Q: The target is a cupin domain-containing protein from Streptomyces: MPYLAQPDQQQTLEWLHGGLFTILLDSQATEGQLTIGRFDVPKDEAPPFHMHTREDEVFLLLKGEALVWVGDERHELSEGGIVYLPRNLPHSYRITSERADLLLMTTPGGIEEMFRHAGRDITTPRPEGFEITKERLTEAAALRGNVLLGPPR

The starting nanobody, numbered sequentially along its chain, is: QVQLVESGGGLVQAGGSLRLSCAASGRTVDIFPIGWFRQAPGKEREFVAAIIWYNDSTYYADSVKGRFTISRDNAKNTVYLQMNSLKPEDTAVYYCAALWWNPQREPSVDDVKYWGQGTQVTVSS

Structure prediction before any mutation:
């Protein structure tokens, strides 16, 4: 089935450290084949060191600069750069520019379930003291077989 | 590169206890799961226990569950293996390992990125 969503039809979630994650292409629209989302994140944004057990992941850096760790190797990712992260291979990143704009793509789809579980829809009232705690993130990651291995790098 | 140094091995009588330590150092040492493998004479290395840095989740081979406890000291980048109720069949060289794996299955030697040099544990009857 074809799918179209203008910006005002897209769901945006508050994510780690004041970052935003917008779901551009929901896996339901692709019958589970693909998920596309977009990060708008500040300097030093970094997730835990982790790996996906169900999805292969692609990051395309639309704006900004980042460091990317794949296994125990560190790489620089520059504006316009792309990185492919196959399942069962741990990775992390850290934003080094003032802000970054990254496209996240996964095949198969479904990772948005984790983001919806742990994140906060920006159109809803923000709970006082809202925080994505380690416990909350671990619960959300477990929904999609995402293994959190170590702290942010 | 991660460096792993084991200590605490030795001779102990059956039913006794021993605590092994694995001091980890080097780049990226604080993000790898750390575990223990052992190799008895004439046998392949086998998984014993592992702990994941992020949430201290622990994993054990069936042969040691209830007798061995793995733990971590965050301040010292050190992982411990407390071995209680030791049996002669626990006699082996114990290796500290930095590894990652899919937790839905048991770790294997193929999951290990870095090995320590090993420490001998001998359990006499």
């Amino acid at each position: 089935m074809p799918y179209l969503a203008q910006p005002d039809q897209q769901q945006t979630l508050e994510w780690l450290h004041g970052g935003l994650f917008t779901i551009l292409l929901d896996s339901q629209a692709t019958e589970g084949q693909l998920t596309i989302g977009r990060f708008d994140v500040p300097k030093d944004e970094a997730p835990p060191f982790h790996m996906h057990t169900r999805e292969d992941e692609v990051f395309l850096l639309l704006k900004g600069e980042a460091l990317v760790w794949v296994g125990d190797e560190r790489h620089e990712l520059s504006e316009g750069g792309i990185v492919y992260l196959p399942r069962n291979l741990p990775h992390s990143y850290r934003i080094t520019s003032e802000r970054a704009d990254l496209l996240l793509m996964t095949t198969p789809g479904g990772i948005e379930e984790m983001f919806r579980h742990a994140g906060r829809d920006i159109t809803t009232p923000r709970p006082e003291g809202f925080e994505i705690t380690k416990e909350r993130l671990t619960e959300a990651a477990a929904l999609r077989g995402n293994v959190l291995l170590g702290p942010p790098r | 590169q991660v460096q792993l140094v084991e200590s605490g091995g030795g001779l102990v009588q059956a039913g006794g206890s021993l605590r092994l330590s694995c001091a980890a150092s080097g780049r990226t040492v604080d993000i790898f799961p750390i575990g223990w493998f052992r190799q008895a004479p004439g046998k392949e290395r086998e998984f014993v226990a592992a702990i994941i840095w992020y949430n201290d989740s622990t994993y054990y081979a069936d042969s040691v569950k209830g007798r061995f406890t793995i733990s971590r000291d965050n301040a010292k980048n050190t992982v411990y293996l407390q071995m209680n109720s030791l049996k002669p069949e626990d006699t082996a060289v114990y290796y500290c390992a930095a590894l990652w794996w899919n937790p839905q299955r048991e770790p294997s030697v193929d999951d290990v990125k870095y090995w320590g040099q090993g420490t001998q544990v001998t359990v006499s009857s």

A: All structures and outcomes here are computed predictions, with nothing measured in a lab.

Q: What does the first step, Y54F in the nanobody's CDR2 with N102L in CDR3, do?

A: Predicted affinity is much lower. The binder's Tyr54 starts out against target Pro48, Lys134 and Leu148 through Gly150, with backbone hydrogen bonds involving Lys134 and Leu149. Binder Asn102 rests on target Thr53. The substitutions remove a hydroxyl and a polar amide, but the variant has no reliable pose to show which matters.

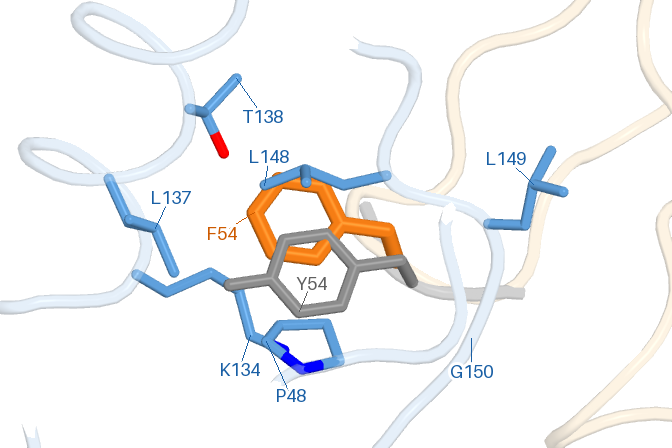
Y54F laid onto the earlier pose near target Pro48, Lys134 and Leu149, with the old side chain gray, the new one orange and target residues blue. Throughout, dashed lines are the polar contacts of just the one model drawn; the text counts only contacts that most of the models share.

Q: What if Y54F comes with N102Y?

A: This pair is also predicted to diminish binding sharply, and its placement is uncertain. A bulky ring may fit poorly where the binder's small Asn102 meets target Thr53, though the shared Y54F could also be responsible.

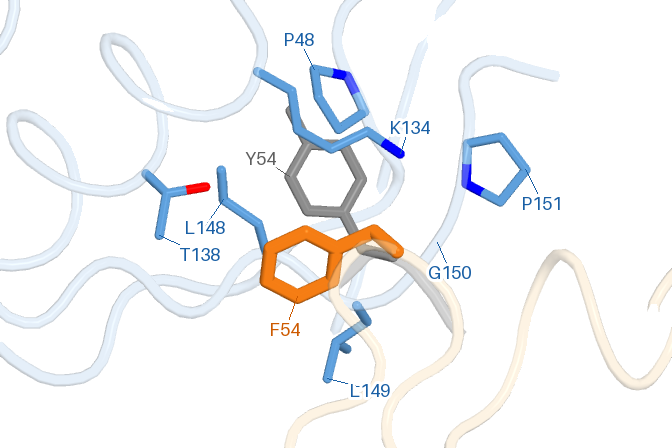
Y54F laid onto the earlier pose beside target Lys134, Leu148 and Pro151.

Q: And Y54R with P103D?

A: Predicted affinity falls far below the start. Both substitutions put charge on largely nonpolar surfaces: binder Tyr54 lies along target Leu148 and Leu149, and binder Pro103 against target Val147. Losing proline may also loosen CDR3. No dependable pose emerges, and the two effects cannot be separated.

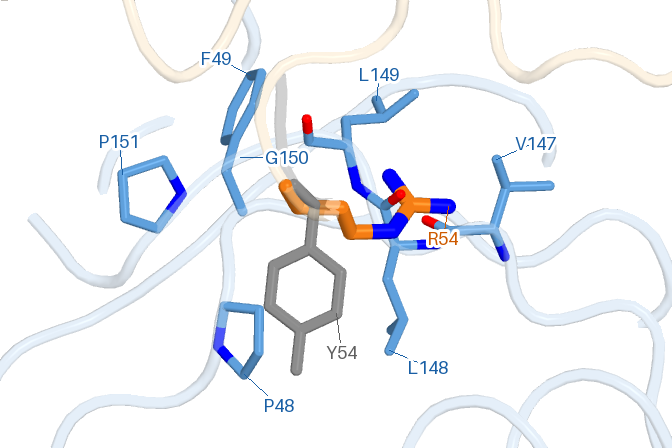
Y54R laid onto the earlier pose near target Pro48, Leu148 and Leu149.

Q: How do W101F and Y114L, both in CDR3, fare?

A: They are predicted to diminish binding greatly. Binder Trp101 only grazes target Met51, while binder Tyr114 hydrogen-bonds to target Asp72, which a leucine side chain cannot do. Either aromatic might also support the loop, but the model cannot place this variant with confidence.

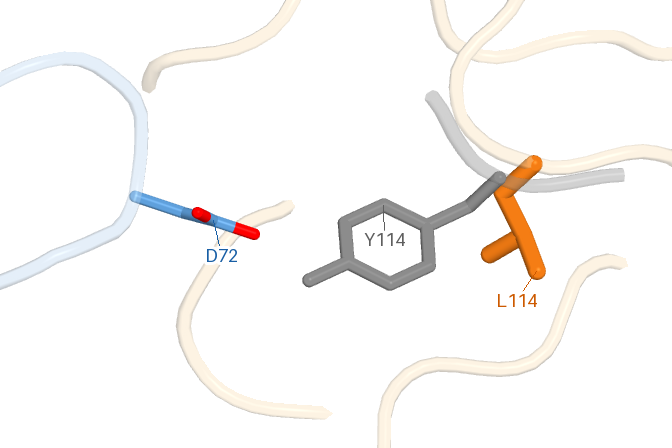
Y114L and target Asp72.

Q: What about F32L in CDR1 with I52V in CDR2?

A: Predicted affinity is lower. Binder residue 32 trades its contact with target Asp72 for one with Phe49, and binder Val52 still reaches target Leu149, as isoleucine does. Both side chains shrink, so looser packing is plausible, though neither can be singled out.

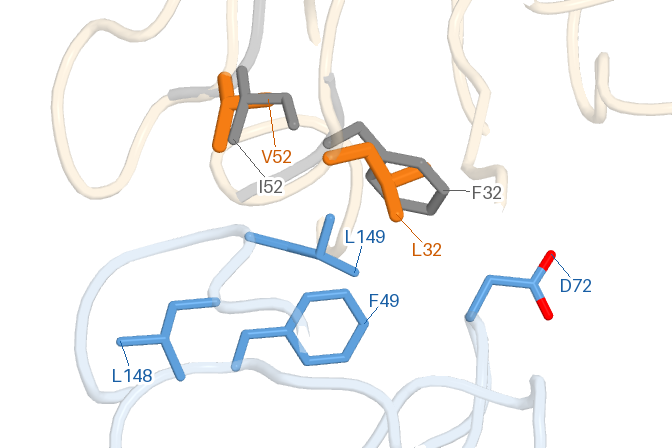
I52V and F32L with target Phe49, Asp72 and Leu149.

Q: What does Y54T do alone?

A: It is predicted to diminish binding. Threonine has a hydroxyl but probably cannot span the target surface that tyrosine's ring covers, from Pro48 to Gly150. Its own contacts are uncertain, as no trustworthy pose is found.

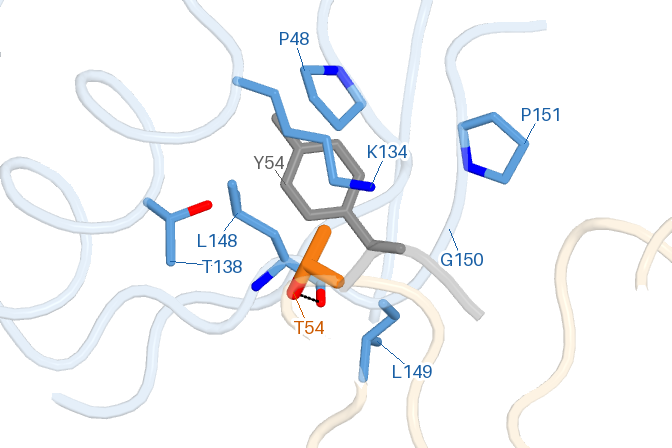
Y54T among target Pro48, Lys134, Leu148 and Leu149.

Q: Next is T28D in CDR1 with Y54F. What happens?

A: Predicted affinity is higher, and this becomes the current lead. Binder Thr28 only brushes target Asp72 and Arg153, whereas the negative Asp28 forms a salt bridge with Arg153. Binder Phe54 keeps tyrosine's packing and the backbone hydrogen bond to target Lys134, and adds Pro151, although binder residues 53 and 54 lose their backbone bonds to target Leu149.

Elsewhere, target Pro151 passes from binder Ile31 to Asp30, binder Trp100 gains target Phe49, and binder Phe32 leaves target Asp72. The credit belongs to the pair, but the tolerance of Phe54 here suggests that position 102 drove the losses in the first two steps.

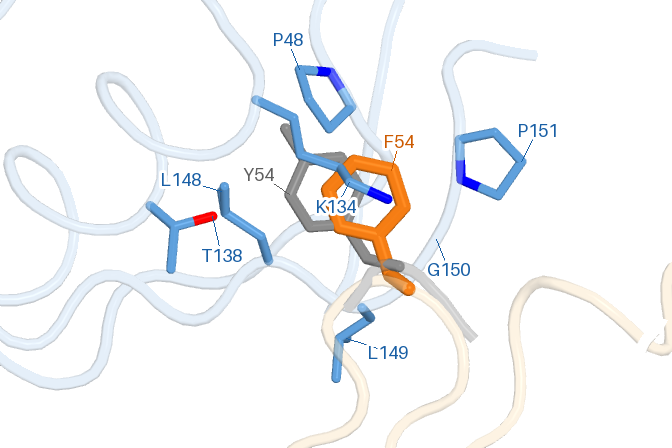
Y54F beside target Pro48, Lys134, Leu149 and Pro151.

Q: From that lead, what does F54S do?

A: Predicted affinity drops. Binder Ser54 hydrogen-bonds to the backbone of target Leu148, but packs against that residue alone. Neighboring binder Trp53 picks up target Lys134, Leu148 and Leu149, which apparently does not make up for the missing ring.

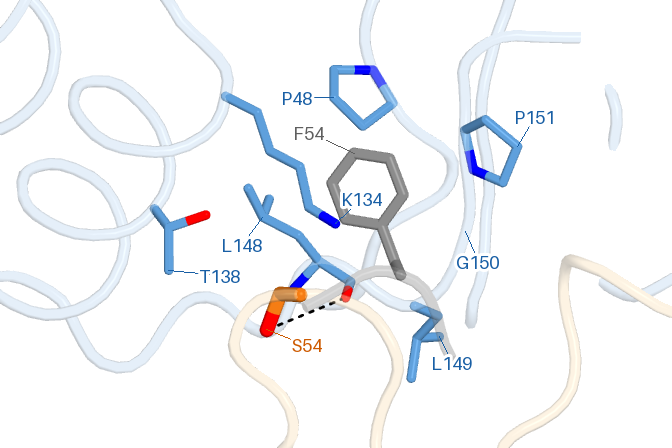
F54S near target Lys134, Leu148 and Leu149.

Q: And D30W, in CDR1?

A: This substitution is predicted to diminish binding. Binder Asp30 sits against target Pro151, while tryptophan gives up that contact and only skims Leu149 and Gly150. The larger side chain seems to find no surface to settle on.

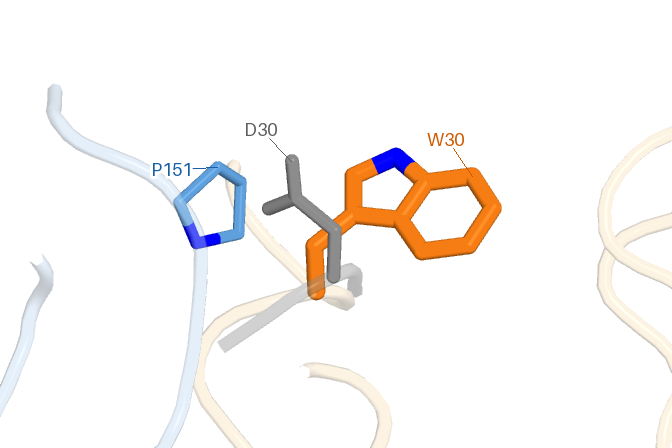
D30W and target Pro151.

Q: What about D30P with W100L?

A: Predicted affinity is far lower, with no credible pose. In the current lead, binder Trp100 in CDR3 spreads across target Phe49, Gly71, Asp72 and Pro90, more than leucine is likely to cover. Proline could also distort CDR1 where binder Asp30 meets target Pro151, so either may be responsible.

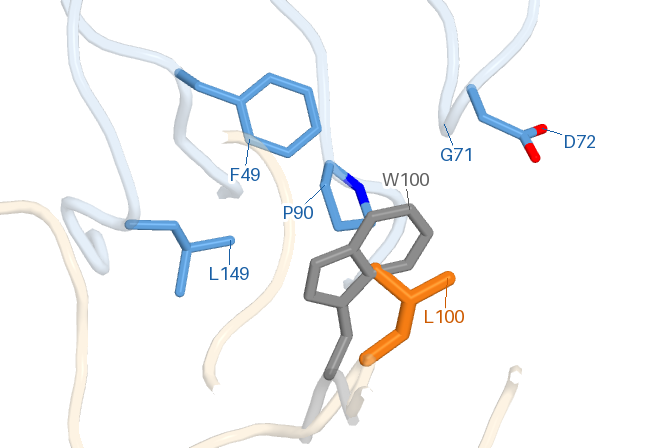
W100L with target Phe49, Gly71, Asp72 and Pro90.

Q: How does N102S fare by itself?

A: It is predicted to diminish binding severely. Binder Asn102 packs against target Thr53, but the shorter serine hardly reaches Thr53 or Met51. Binder Phe54 also loses target Pro151, and binder Trp100 loses target Phe49. A restored backbone bond from binder Phe54 to target Leu149 and added packing of binder Asp28 on target Arg153 do not compensate. Alongside the leucine and tyrosine variants, this suggests that asparagine's particular size and polarity help seat the interface.

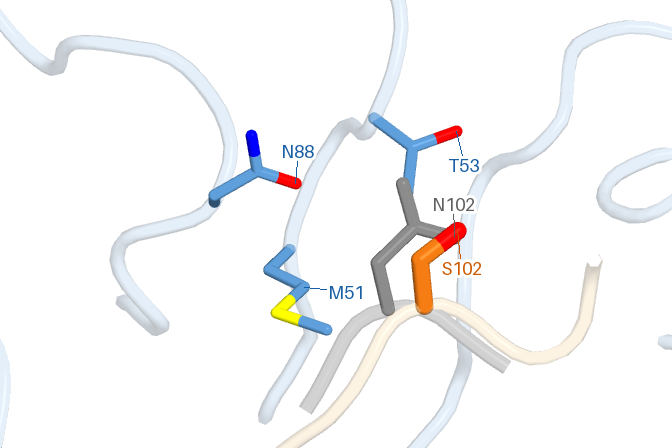
N102S near target Met51, Thr53 and Asn88.

Q: What does D30F do?

A: Predicted affinity is lower than the current lead's. Binder Phe30 makes only glancing contact with target Gly150 and Pro151, though binder Asp28 gains packing on target Arg153. As with tryptophan, a ring appears to fit beside Pro151 less well than the compact aspartate.

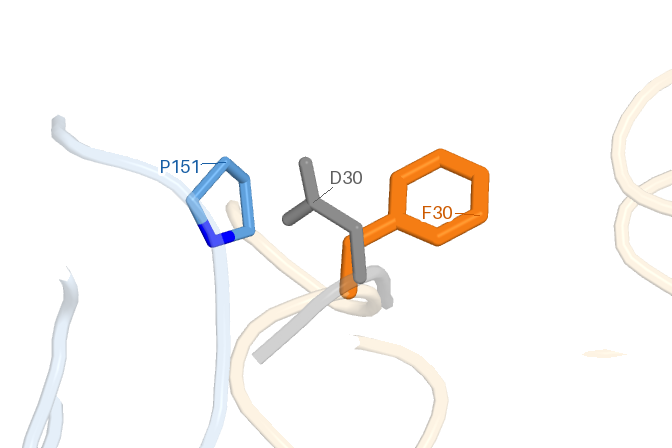
D30F and target Pro151.

Q: And F54K?

A: A large loss of binding is predicted, and the pose is unresolved. Lysine replaces a flat ring with a flexible, positive chain next to target Lys134 and the nonpolar Leu148 and Leu149. Charge repulsion and poorer packing are both plausible, and would also fit the earlier arginine variant.

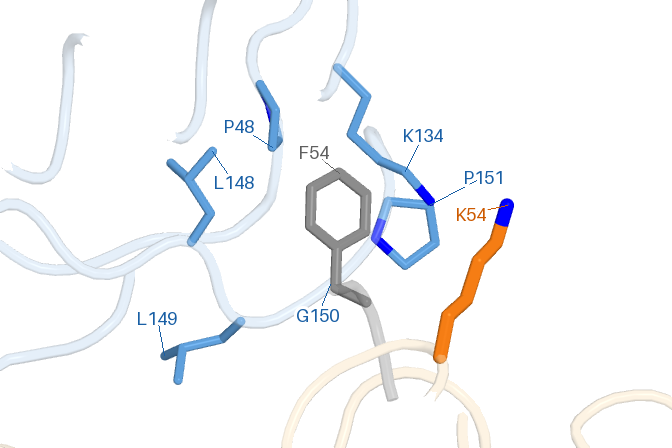
F54K laid onto the earlier pose near target Lys134, Leu148 and Leu149.

Q: What happens with I52A?

A: Predicted affinity falls steeply. Binder Ile52 packs against target Leu149, which alanine's lone methyl probably cannot reach, although no reliable pose confirms this. The milder loss in the valine variant is consistent with a need for hydrophobic bulk here.

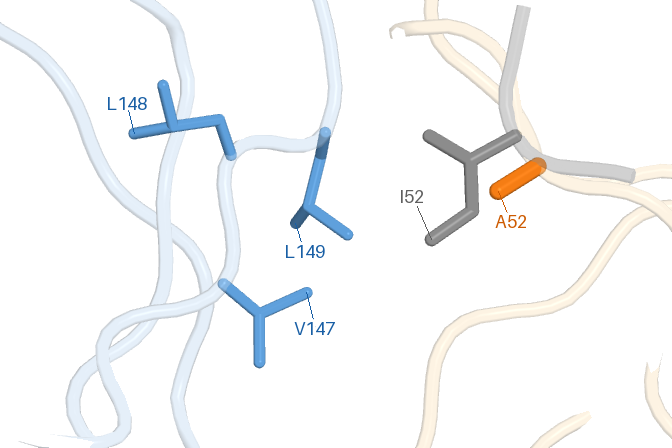
I52A beside target Val147, Leu148 and Leu149.

Q: How about I31Y in CDR1 with F54W?

A: Together they are predicted to boost binding, and both carry into the new lead. Binder Tyr31 keeps isoleucine's contacts with target Phe49 and Arg153 and adds Pro151. Binder Trp54 loses target Pro48 but retains the backbone hydrogen bond to Lys134 and the packing on Lys134 and Leu148 through Pro151. Broad rings may suit these flat backbone and proline surfaces, though each substitution's share is unknown.

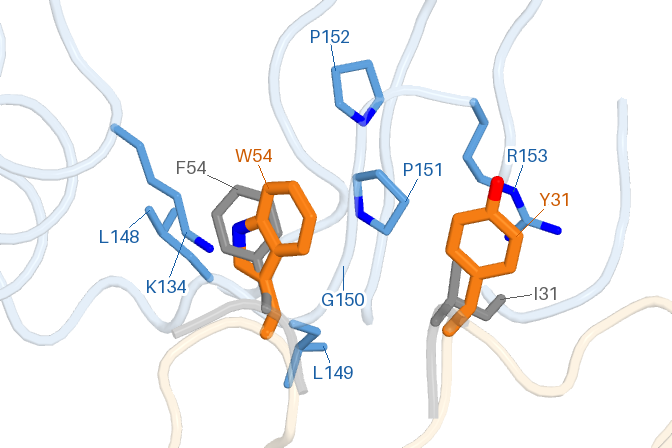
F54W and I31Y with target Lys134, Leu149, Pro151 and Arg153.

Q: What does W54M do to that design?

A: Predicted affinity goes down. Binder Met54 keeps target Lys134 and Leu148 and regains Pro48, but lets go of Leu149 through Pro151. Binder Ile52 also loses target Leu149, while binder Trp53 gains target Gly150. Hydrophobicity alone seems insufficient at position 54, where a ring covers more of the strand.

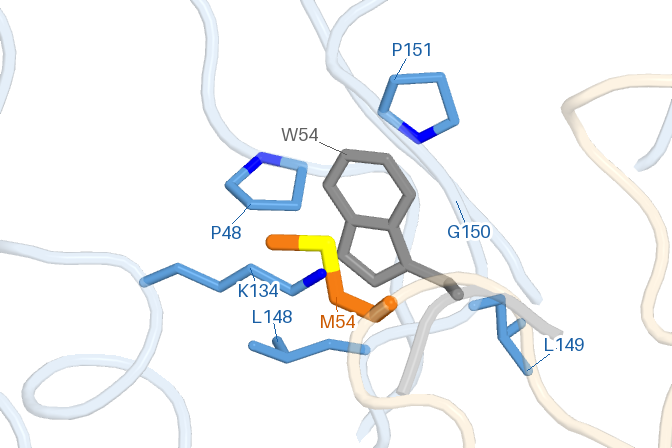
W54M near target Pro48, Lys134 and Leu148.

Q: And N55V, in CDR2?

A: It is predicted to boost binding, and is kept. Binder Asn55 scarcely meets target Leu148, whereas valine packs against both Leu148 on the strand and Thr138 on the helix. A small, branched, nonpolar side chain plausibly suits the leucine and threonine's methyl better than an amide does.

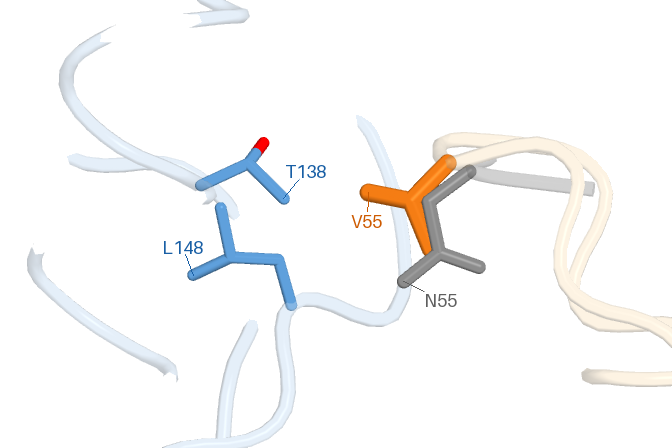
N55V with target Thr138 and Leu148.

Q: Which design comes out best overall?

A: The one carrying T28D, I31Y, Y54W and N55V. Its predicted affinity is much higher than the start's, and its interface is modelled with confidence.

Its sequence is: QVQLVESGGGLVQAGGSLRLSCAASGRDVDYFPIGWFRQAPGKEREFVAAIIWWVDSTYYADSVKGRFTISRDNAKNTVYLQMNSLKPEDTAVYYCAALWWNPQREPSVDDVKYWGQGTQVTVSS

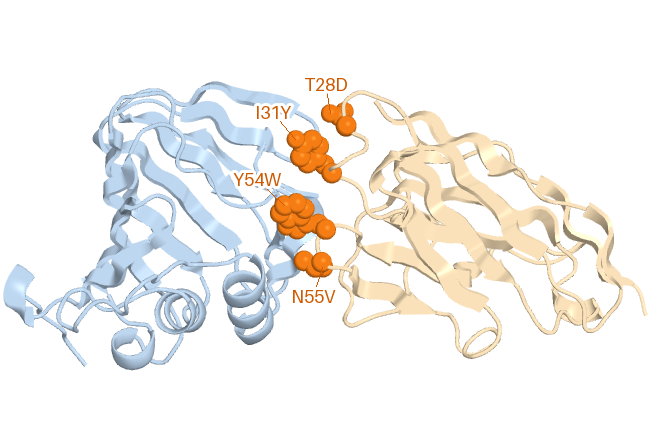
The whole final complex, with the target pale blue, the binder pale orange and the side chains that differ from the start as orange spheres.

Q: What does this target want from a binder?

A: The predictions favor broad coverage of the target's Leu148 to Pro151 strand, chiefly by CDR2. Binder position 54 does best with an aromatic ring, and in the best design tryptophan reaches from target Lys134 along that strand to Pro152. Beside it, a small hydrophobic Val55 meets target Thr138 and Leu148, and the bulkier Ile52 joins binder Pro33 on target Leu149. Binder Trp53 rests on target Pro151.

In CDR1, they favor a compact Asp30 against target Pro151. An acidic residue at 28, opposite target Arg153, and an aromatic at 31, over target Phe49, Pro151 and Arg153, also appear helpful, though each arrives with a second substitution.

In CDR3, they favor keeping Asn102 against target Thr53. Binder Trp100, across target Phe49, Gly71, Asp72 and Pro90, and binder Pro103, on target Val147, look worth keeping too, on the weaker evidence of paired substitutions.

The predictions disfavor small polar, flexible or positively charged side chains at binder position 54, trimming Ile52, placing large rings at 30, and replacing Asn102.